# Changing a minibinder against a DOMON-like protein

The target is a bacterial DOMON-like domain-containing protein. Its binding site is built mostly from loops, with a hydrophobic stretch of leucine, isoleucine and proline flanked by charged and polar side chains.

Target sequence, possibly one domain of the protein: MLVHKLREFEGLYDDEFQIQAGFSQQDVSYRLEFRLSGPLEKLLIPPKAQAPRFRDELWKRTCFEAFLGNKDSDAYWEFNFSPSRDWAIYRFKSYRERIEIDQLELIDLVIQQERYPGDLILKIDIKPKDLFKVDRVGLTTVLEHASQKTSYWALTHAREKPDFHAPESLIVSNF

Starting minibinder, 63 residues: MDEFLEEFEDYFSPEGLEALRAFRYDGISADEALRMLEGYDDPDEVRFLAQLLYYAERARREE

Structure prediction before any mutation:
């Protein structure tokens, strides 16, 4: 799996934290990996849940995200992954135009979390019921700091404000 | 401030939730609540709770 370094929107935290993220497409599934490195005690990181489940608005907390689309459509998926291993899945027909879905019927996923001094790793396996070819990918992270500040990390930032949904932020690359 | 802590209640084990609710409703200090978890074997949960309680305790004093 090829990994990429995420960039903080303002460049304020690059000396303290590093986030690496990767995506790969298998015959029947997608794989994602996020590695957060740095002084984790300076962050608010939700503890592991005993029974991971859907949880809305995970982006209000430290949260790892993937945006999966195809160059032939404006539609895309958003996946949110918590360090708690809770998750959320959203479907969009076009830029920020969400469609209601039944998350329990569409996609199976497993989140594994590994935590060490100075490192947090999320590994995600996604099995959509209807596999589609992905050739537009956004990898992002929201970090909630113990100071109550929030930082926004992405492969690229193309707008004047953090905007993970921006089409120009979804990179067509060899995954 | 009670609304702030309420957003986090779903993240805790029964032991962590008991300490959080003692802080919210029984008026004990953050240090007293964290002493309820001495010997509790989840350092990540204890750290997360400590961060929230100290933040809320500071905000309570500034109100």
């Amino acid at each position: 799996m090829l990994v990429h370094k995420l960039r903080e929107f303002e460049g304020l935290y690059d000396d303290e934290f590093q986030i690496q993220a990767g995506f790969s497409q298998q015959d029947v599934s997608y794989r994602l990996e996020f590695r957060l490195s740095g002084p984790l005690e300076k962050l608010l990181i939700p503890p592991k849940a005993q029974a991971p489940r859907f949880r809305d608005e995970l982006w209000k907390r430290t949260c790892f995200e993937a945006f999966l689309g195809n160059k032939d459509s404006d539609a895309y998926w958003e996946f949110n992954f918590s360090p708690s291993r809770d998750w959320a899945i959203y479907r969009f027909k076009s830029y920020r135009e969400r469609i209601e879905i039944d998350q329990l019927e569409l996609i199976d996923l497993v989140i594994q979390q590994e935590r060490y001094p100075g490192d947090l790793i999320l590994k995600i396996d996604i099995k959509p019921k209807d596999l589609f070819k992905v050739d537009r990918v956004g990898l992002t992270t929201v970090l909630e700091h113990a100071s109550q500040k929030t930082s926004y990390w992405a492969l690229t930032h193309a707008r004047e404000k953090p905007d993970f949904h921006a089409p120009e932020s979804l990179i067509v690359s060899n995954f | 401030m009670d609304e702030f802590l309420e957003e986090f209640e779903d993240y805790f084990s029964p032991e962590g939730l008991e300490a959080l609710r003692a802080f919210r409703y029984d008026g004990i200090s953050a240090d007293e609540a964290l002493r309820m978890l001495e010997g509790y074997d989840d350092p990540d949960e204890v750290r997360f709770l400590a961060q929230l309680l100290y933040y809320a305790e500071r905000a309570r004093r500034e109100e």

On binder helix 1, Glu7 and Phe8 meet target Arg61, Asp10 pairs with target Arg53, and Tyr11 lies against target Pro46, Pro47 and Arg55. On binder helix 4, Phe48 covers target Leu44 through Pro47, with Asp44, Glu45, Arg47, Gln51 and Tyr55 making contacts around it.

All structures and outcomes here come from computed predictions, not from measurement. Each step changes binder residues in the incumbent, the best design so far, and is judged against it.

## Step 1: Glu7Gly + Glu45Val

Binder Glu7 forms a salt bridge with target Arg61, and binder Glu45 rests on target Pro47. With both replaced, predicted affinity falls sharply, and the starting design stays. The variant cannot be placed reliably on the target. Glycine removes the bridging side chain and may loosen helix 1, while valine also suits helices poorly, so either could be responsible.

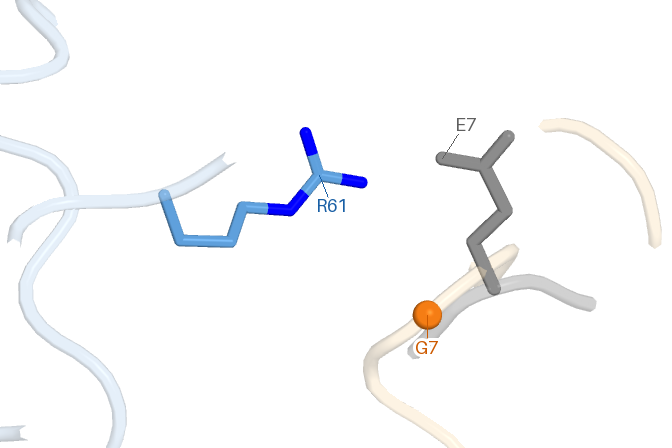
Glu7Gly beside target Arg61, with the old side chain in gray, the new in orange and the target in blue. In every panel, a dashed line is a polar contact in that particular model; the description keeps to bonds found in a majority of the models.

## Step 2: Tyr55Ile

Binder Tyr55, on helix 4, lies against target Gln148. Isoleucine here is predicted to boost binding and enters the incumbent. It keeps that contact and also reaches target Leu44, suggesting that a compact aliphatic group fits this edge of the hydrophobic stretch better than a phenol ring.

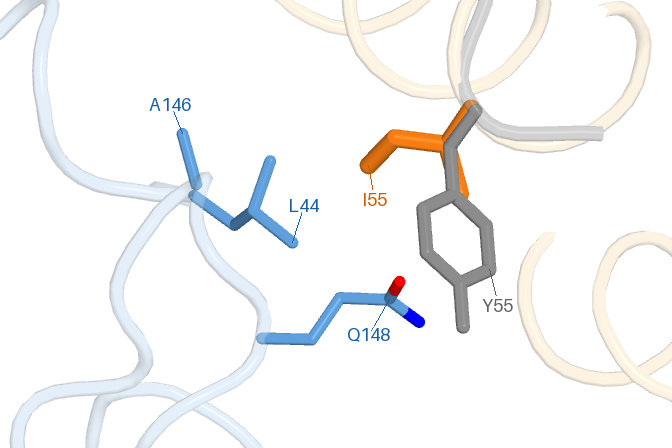
Tyr55Ile with target Leu44, Ala146 and Gln148.

## Step 3: Glu7Gln + Leu34Ile

Binder Glu7 pairs with the charge of target Arg61, whereas binder Leu34, on helix 3, has no stable target contact. The variant outperforms the incumbent in silico, and both changes carry forward. Gln7 hydrogen-bonds to the same arginine, and Ile34 stays off the interface. A neutral polar partner apparently suffices for the arginine, though the gain cannot be assigned to either change alone.

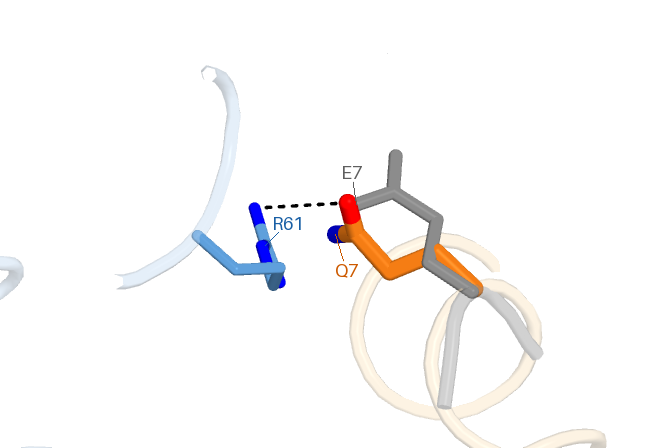
Glu7Gln next to target Arg61.

## Step 4: Phe4Leu + Asp44Gln

Binder Phe4 only grazes target Gln148, while binder Asp44 sits against target Arg115 and forms a salt bridge with it. The pair is predicted to diminish binding greatly and is dropped. Leu4 now meets target Arg61, Gln44 touches target Pro47 and Arg115, and binder Glu45 loses its contact with that proline. The missing salt bridge is a plausible cause, but removing the Phe4 ring may also disturb the binder's own packing.

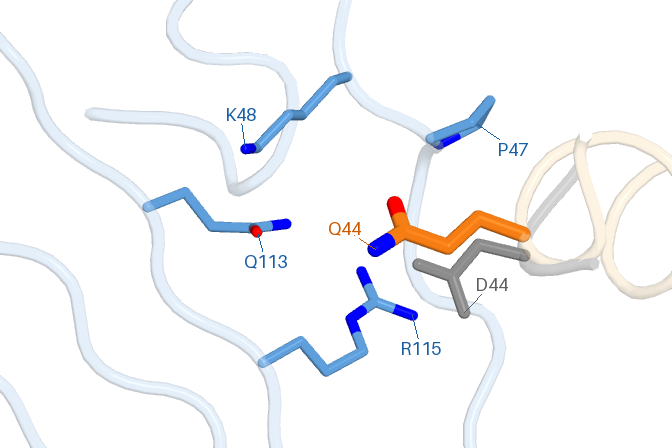
Asp44Gln among target Pro47, Lys48, Gln113 and Arg115.

## Step 5: Asp10Glu + Tyr11Arg

In the incumbent, Asp10 just brushes target Arg53 and Arg55, and Tyr11 nestles against target Pro46, Arg55 and Arg61. This variant underperforms badly in silico and is discarded. No dependable bound structure emerges. Trading an aromatic ring for a positive charge among arginines probably costs packing and adds repulsion, although Asp10Glu may contribute.

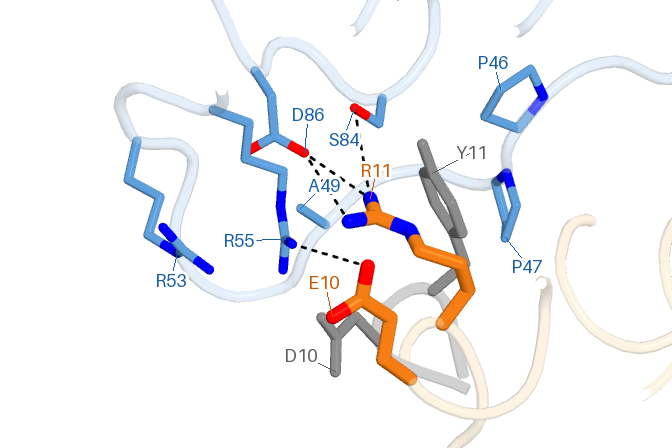
Tyr11Arg and Asp10Glu, with target residues including Pro46, Pro47, Arg53 and Arg55.

## Step 6: Asp10Gly

Binder Asp10, in light contact with target Arg53 and Arg55, loses its side chain. Predicted affinity falls, so the incumbent stands. Gly10 skims target Ala49 and Arg55, binder Glu9 gains a backbone hydrogen bond with that arginine, and binder Tyr11 reaches target Ser84. These contacts do not explain the loss; a more flexible helix or weaker charge attraction might.

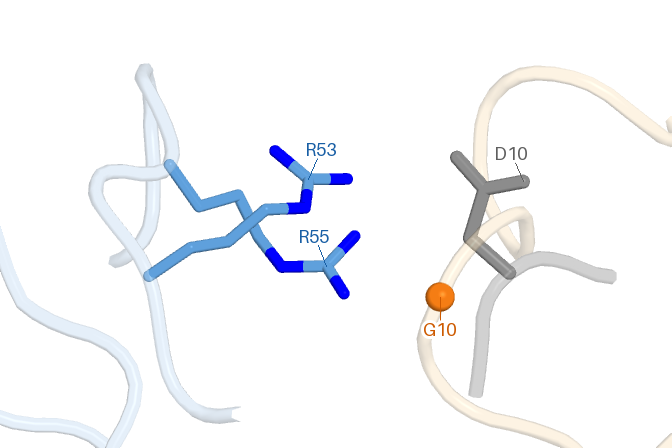
Asp10Gly near target Arg53 and Arg55.

## Step 7: Phe8Tyr + Arg47Leu

Binder Phe8 leans on target Arg61. Binder Arg47 touches target Glu41 but also sits near the positive charge of target Arg115. Predicted affinity rises with the two changes, and both join the incumbent.

Tyr8 lies against target Arg61 and Glu144 and hydrogen-bonds to both, while binder Gln7 adds packing against that arginine. Leu47 makes only glancing contact with target Arg115. The new hydroxyl, which can both donate and accept hydrogen bonds, and the relief of charge repulsion may each help.

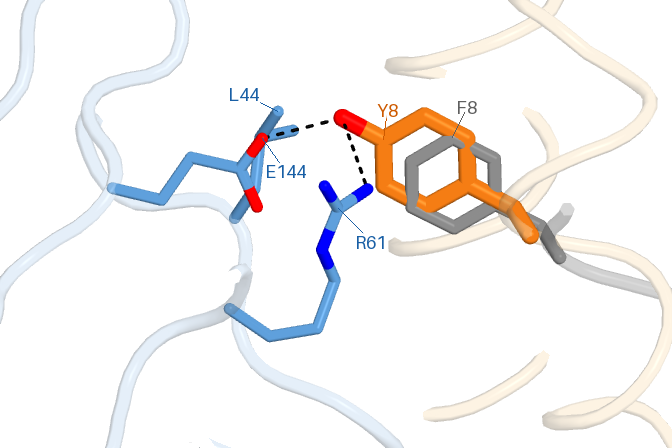
Phe8Tyr with target Leu44, Arg61 and Glu144.

## Step 8: Asp10Gly + Asp31Ala

Binder Asp10 now has a backbone hydrogen bond with target Arg55, and binder Asp31, on helix 3, has no lasting target contact. Predicted affinity is essentially unchanged, and neither change is kept. Gly10 preserves the bond. That may be why glycine is tolerated here, unlike in step 6, though the incumbent differs and a second change is present.

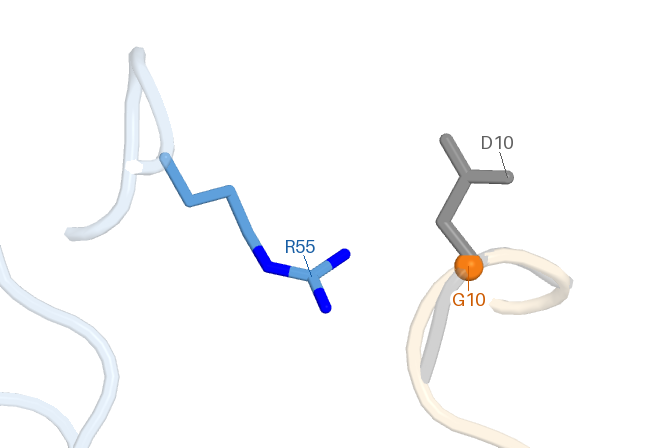
Asp10Gly beside target Arg55.

## Step 9: Tyr8Met

Binder Tyr8 engages target Arg61 and Glu144 through packing and hydrogen bonds. Methionine underperforms in silico, so tyrosine stays. Met8 still touches the arginine but loses the glutamate and both hydrogen bonds, and binder Gln7 lets go of the arginine too. The tyrosine seems to organize a small polar network that a flexible, nonpolar side chain cannot support.

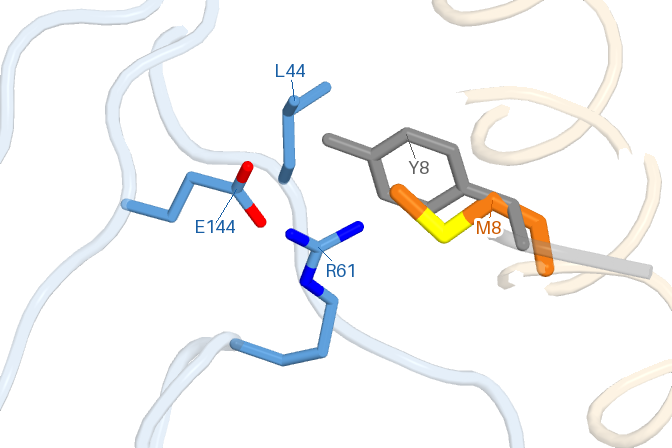
Tyr8Met with target Leu44, Arg61 and Glu144.

## Step 10: Tyr40Leu + Ile55Leu

Binder Tyr40 lies in a loop with no stable target contact, and binder Ile55 rests on target Gln148. The variant ties with the incumbent in silico and is set aside. Leu40 stays off the interface and Leu55 keeps the glutamine contact, so either aliphatic isomer appears to serve at binder position 55.

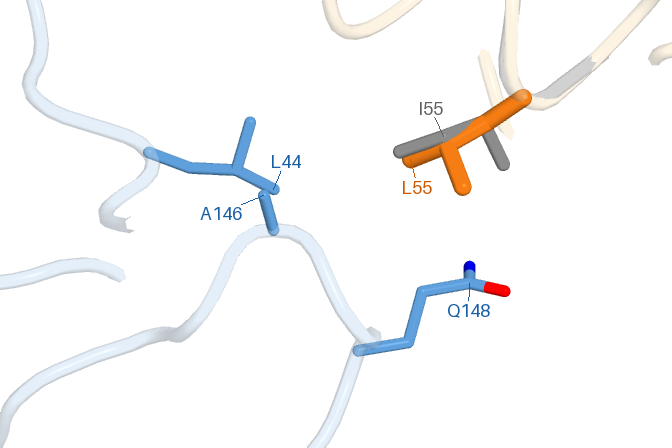
Ile55Leu with target Leu44, Ala146 and Gln148.

## Step 11: Asp10Gly + Phe12Leu

Binder Asp10 makes its backbone hydrogen bond with target Arg55, while Phe12, in a binder loop, has no regular partner on the target. Predicted affinity holds level, and the incumbent remains. The bond again survives with glycine, and binder Tyr8 gains contact with target Leu44 without evident benefit. In this background the aspartate side chain looks dispensable.

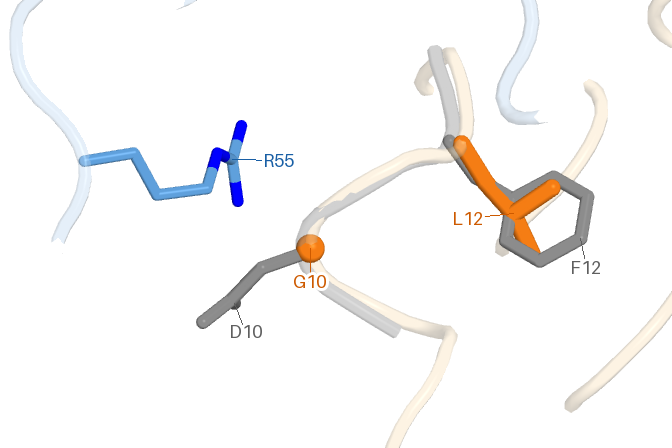
Asp10Gly and Phe12Leu with target Arg55.

## Step 12: Gln51Tyr

Binder Gln51 hydrogen-bonds to the backbone of target Glu41 and Leu43 and lies against target Leu44. Tyrosine is predicted to diminish binding severely and is rejected. The complex is too uncertain for new contacts to be read. Target backbone groups demand a partner at the proper distance and angle, and a bulky, rigid ring probably cannot fit where the slender amide does.

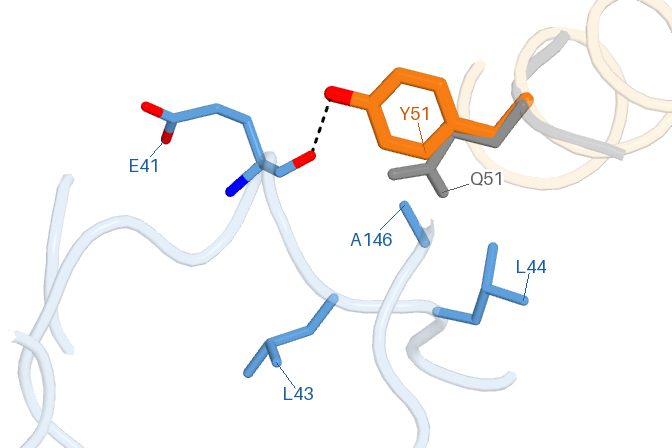
Gln51Tyr among target Glu41, Leu43, Leu44 and Ala146.

## Step 13: Phe4Tyr

Binder Phe4, which scarcely reaches target Gln148, gains a hydroxyl. Predicted binding stays about the same, and phenylalanine is retained. Tyr4 only brushes target Leu44 and Gln148, consistent with a peripheral position where the hydroxyl finds little to do.

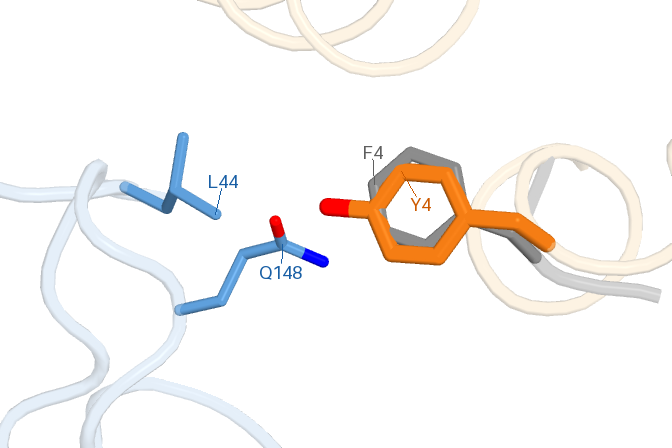
Phe4Tyr near target Leu44 and Gln148.

## Step 14: Leu52Val + Ala59Ile

On binder helix 4, Leu52 touches target Leu44, and Ala59 has no persistent target contact. The pair matches the incumbent in silico and is not adopted. Neither new residue holds a target contact. Binder Tyr8 picks up target Leu44 but loses its hydrogen bond to target Arg61, while binder Gln7 trades packing against that arginine for a backbone hydrogen bond. These shifts may roughly cancel.

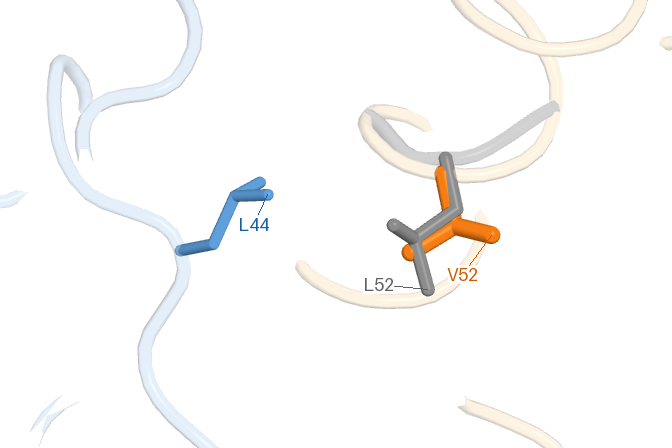
Leu52Val beside target Leu44.

## Step 15: Phe12Leu + Tyr54Glu

Neither binder Phe12 nor binder Tyr54, on helix 4, engages the target consistently. Replacing both leaves predicted affinity about where it is, and the incumbent stands. Leu12 and Glu54 also lack stable contacts, which likely explains why even an added charge matters little.

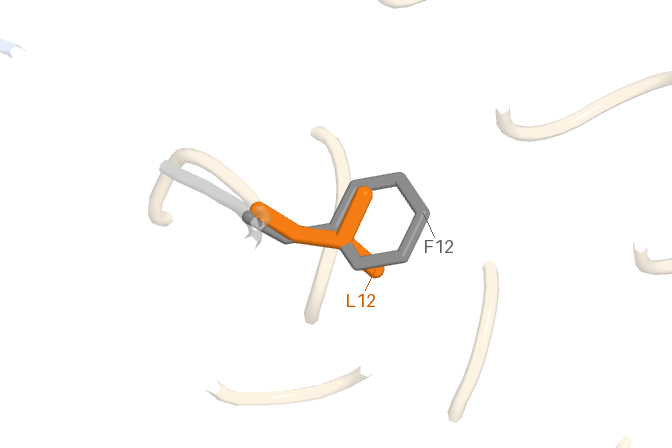
Phe12Leu, with no target residue close enough to draw.

## Step 16: Asp44Trp + Glu45Ile

Binder Asp44 forms the salt bridge with target Arg115, and binder Glu45 lies on target Pro47. Predicted affinity falls with this pair, and both acids stay.

Trp44 spreads over target Arg115, Tyr116 and Pro117, and Ile45 keeps target Pro47. Elsewhere, binder Asp10 exchanges its backbone bond with target Arg55 for a salt bridge, and binder Tyr11 and Leu47 reach target Pro47 and Glu41, respectively. The added contacts apparently fail to repay the lost charge pair at binder position 44, although, as in step 4, a second change clouds the attribution.

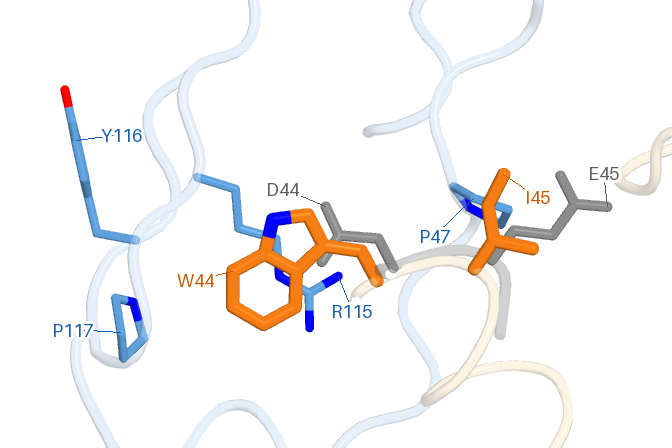
Asp44Trp and Glu45Ile with target Pro47, Arg115, Tyr116 and Pro117.

## Step 17: Tyr8Phe + Gln51Lys

Binder Tyr8 hydrogen-bonds to target Arg61 and Glu144, and binder Gln51 to the backbone of target Glu41 and Leu43. The variant underperforms by a wide margin in silico and is dropped. Phe8 retains only packing against the arginine. Lys51 still bonds to both backbone sites and lies against target Glu41 and Leu44. The missing hydroxyl may account for part of the loss, and the cost of partly burying a lysine charge may add to it.

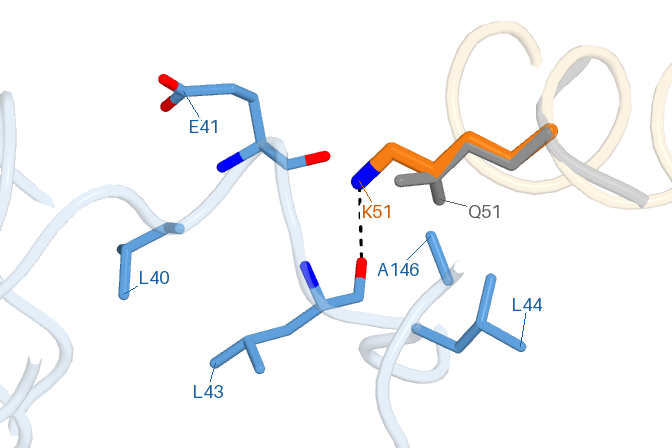
Gln51Lys among target Leu40, Glu41, Leu43, Leu44 and Ala146.

## Step 18: Phe12Leu

Binder Phe12, the loop residue without a stable target contact, is changed on its own. Predicted affinity hardly moves, and the change is not kept. Leu12 likewise stays off the interface, in agreement with steps 11 and 15.

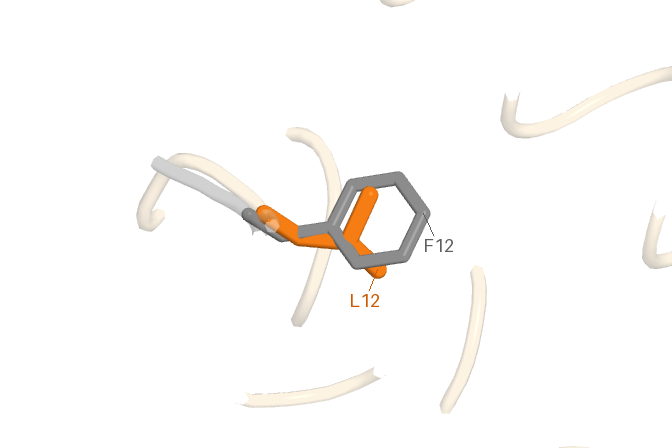
Phe12Leu, without any target residue near enough to be shown.

## The best design

The design from step 7 is the overall best and far outperforms the start in silico. It carries Glu7Gln + Phe8Tyr + Leu34Ile + Arg47Leu + Tyr55Ile.

Final sequence: MDEFLEQYEDYFSPEGLEALRAFRYDGISADEAIRMLEGYDDPDEVLFLAQLLYIAERARREE

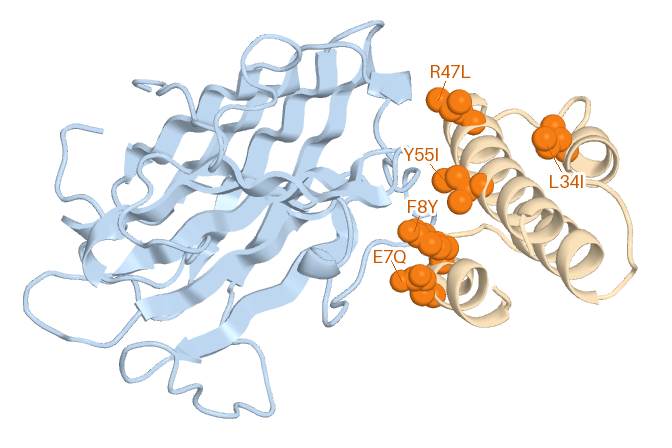
The whole final complex, with the target in pale blue, the binder in pale orange and side chains that differ from the start as orange spheres.

## What this target wants from a binder

On binder helix 1, the predictions favor a hydrogen-bonding residue such as Gln7 facing target Arg61, and Tyr8 linking that arginine to target Glu144. They also favor keeping aromatic Tyr11 against target Pro46, Arg55 and Arg61.

On binder helix 4, they favor Gln51 for the backbone of target Glu41 and Leu43, an acid at position 44 for target Arg115, and isoleucine or leucine at position 55 beside target Gln148. An uncharged residue at binder position 47 may help, though it is tested only together with Phe8Tyr. Binder Phe48 covers the target's hydrophobic stretch but is never varied, so its importance is inferred from contacts alone.

The predictions argue directly against tyrosine at binder position 51 and methionine at 8. Paired changes also warn against glycine at 7, arginine at 11, lysine at 51 and loss of the acid at 44. Glycine at 10 is neutral at best, and the changes tried away from the interface at binder positions 12, 31, 40, 54 and 59 bring no predicted gain.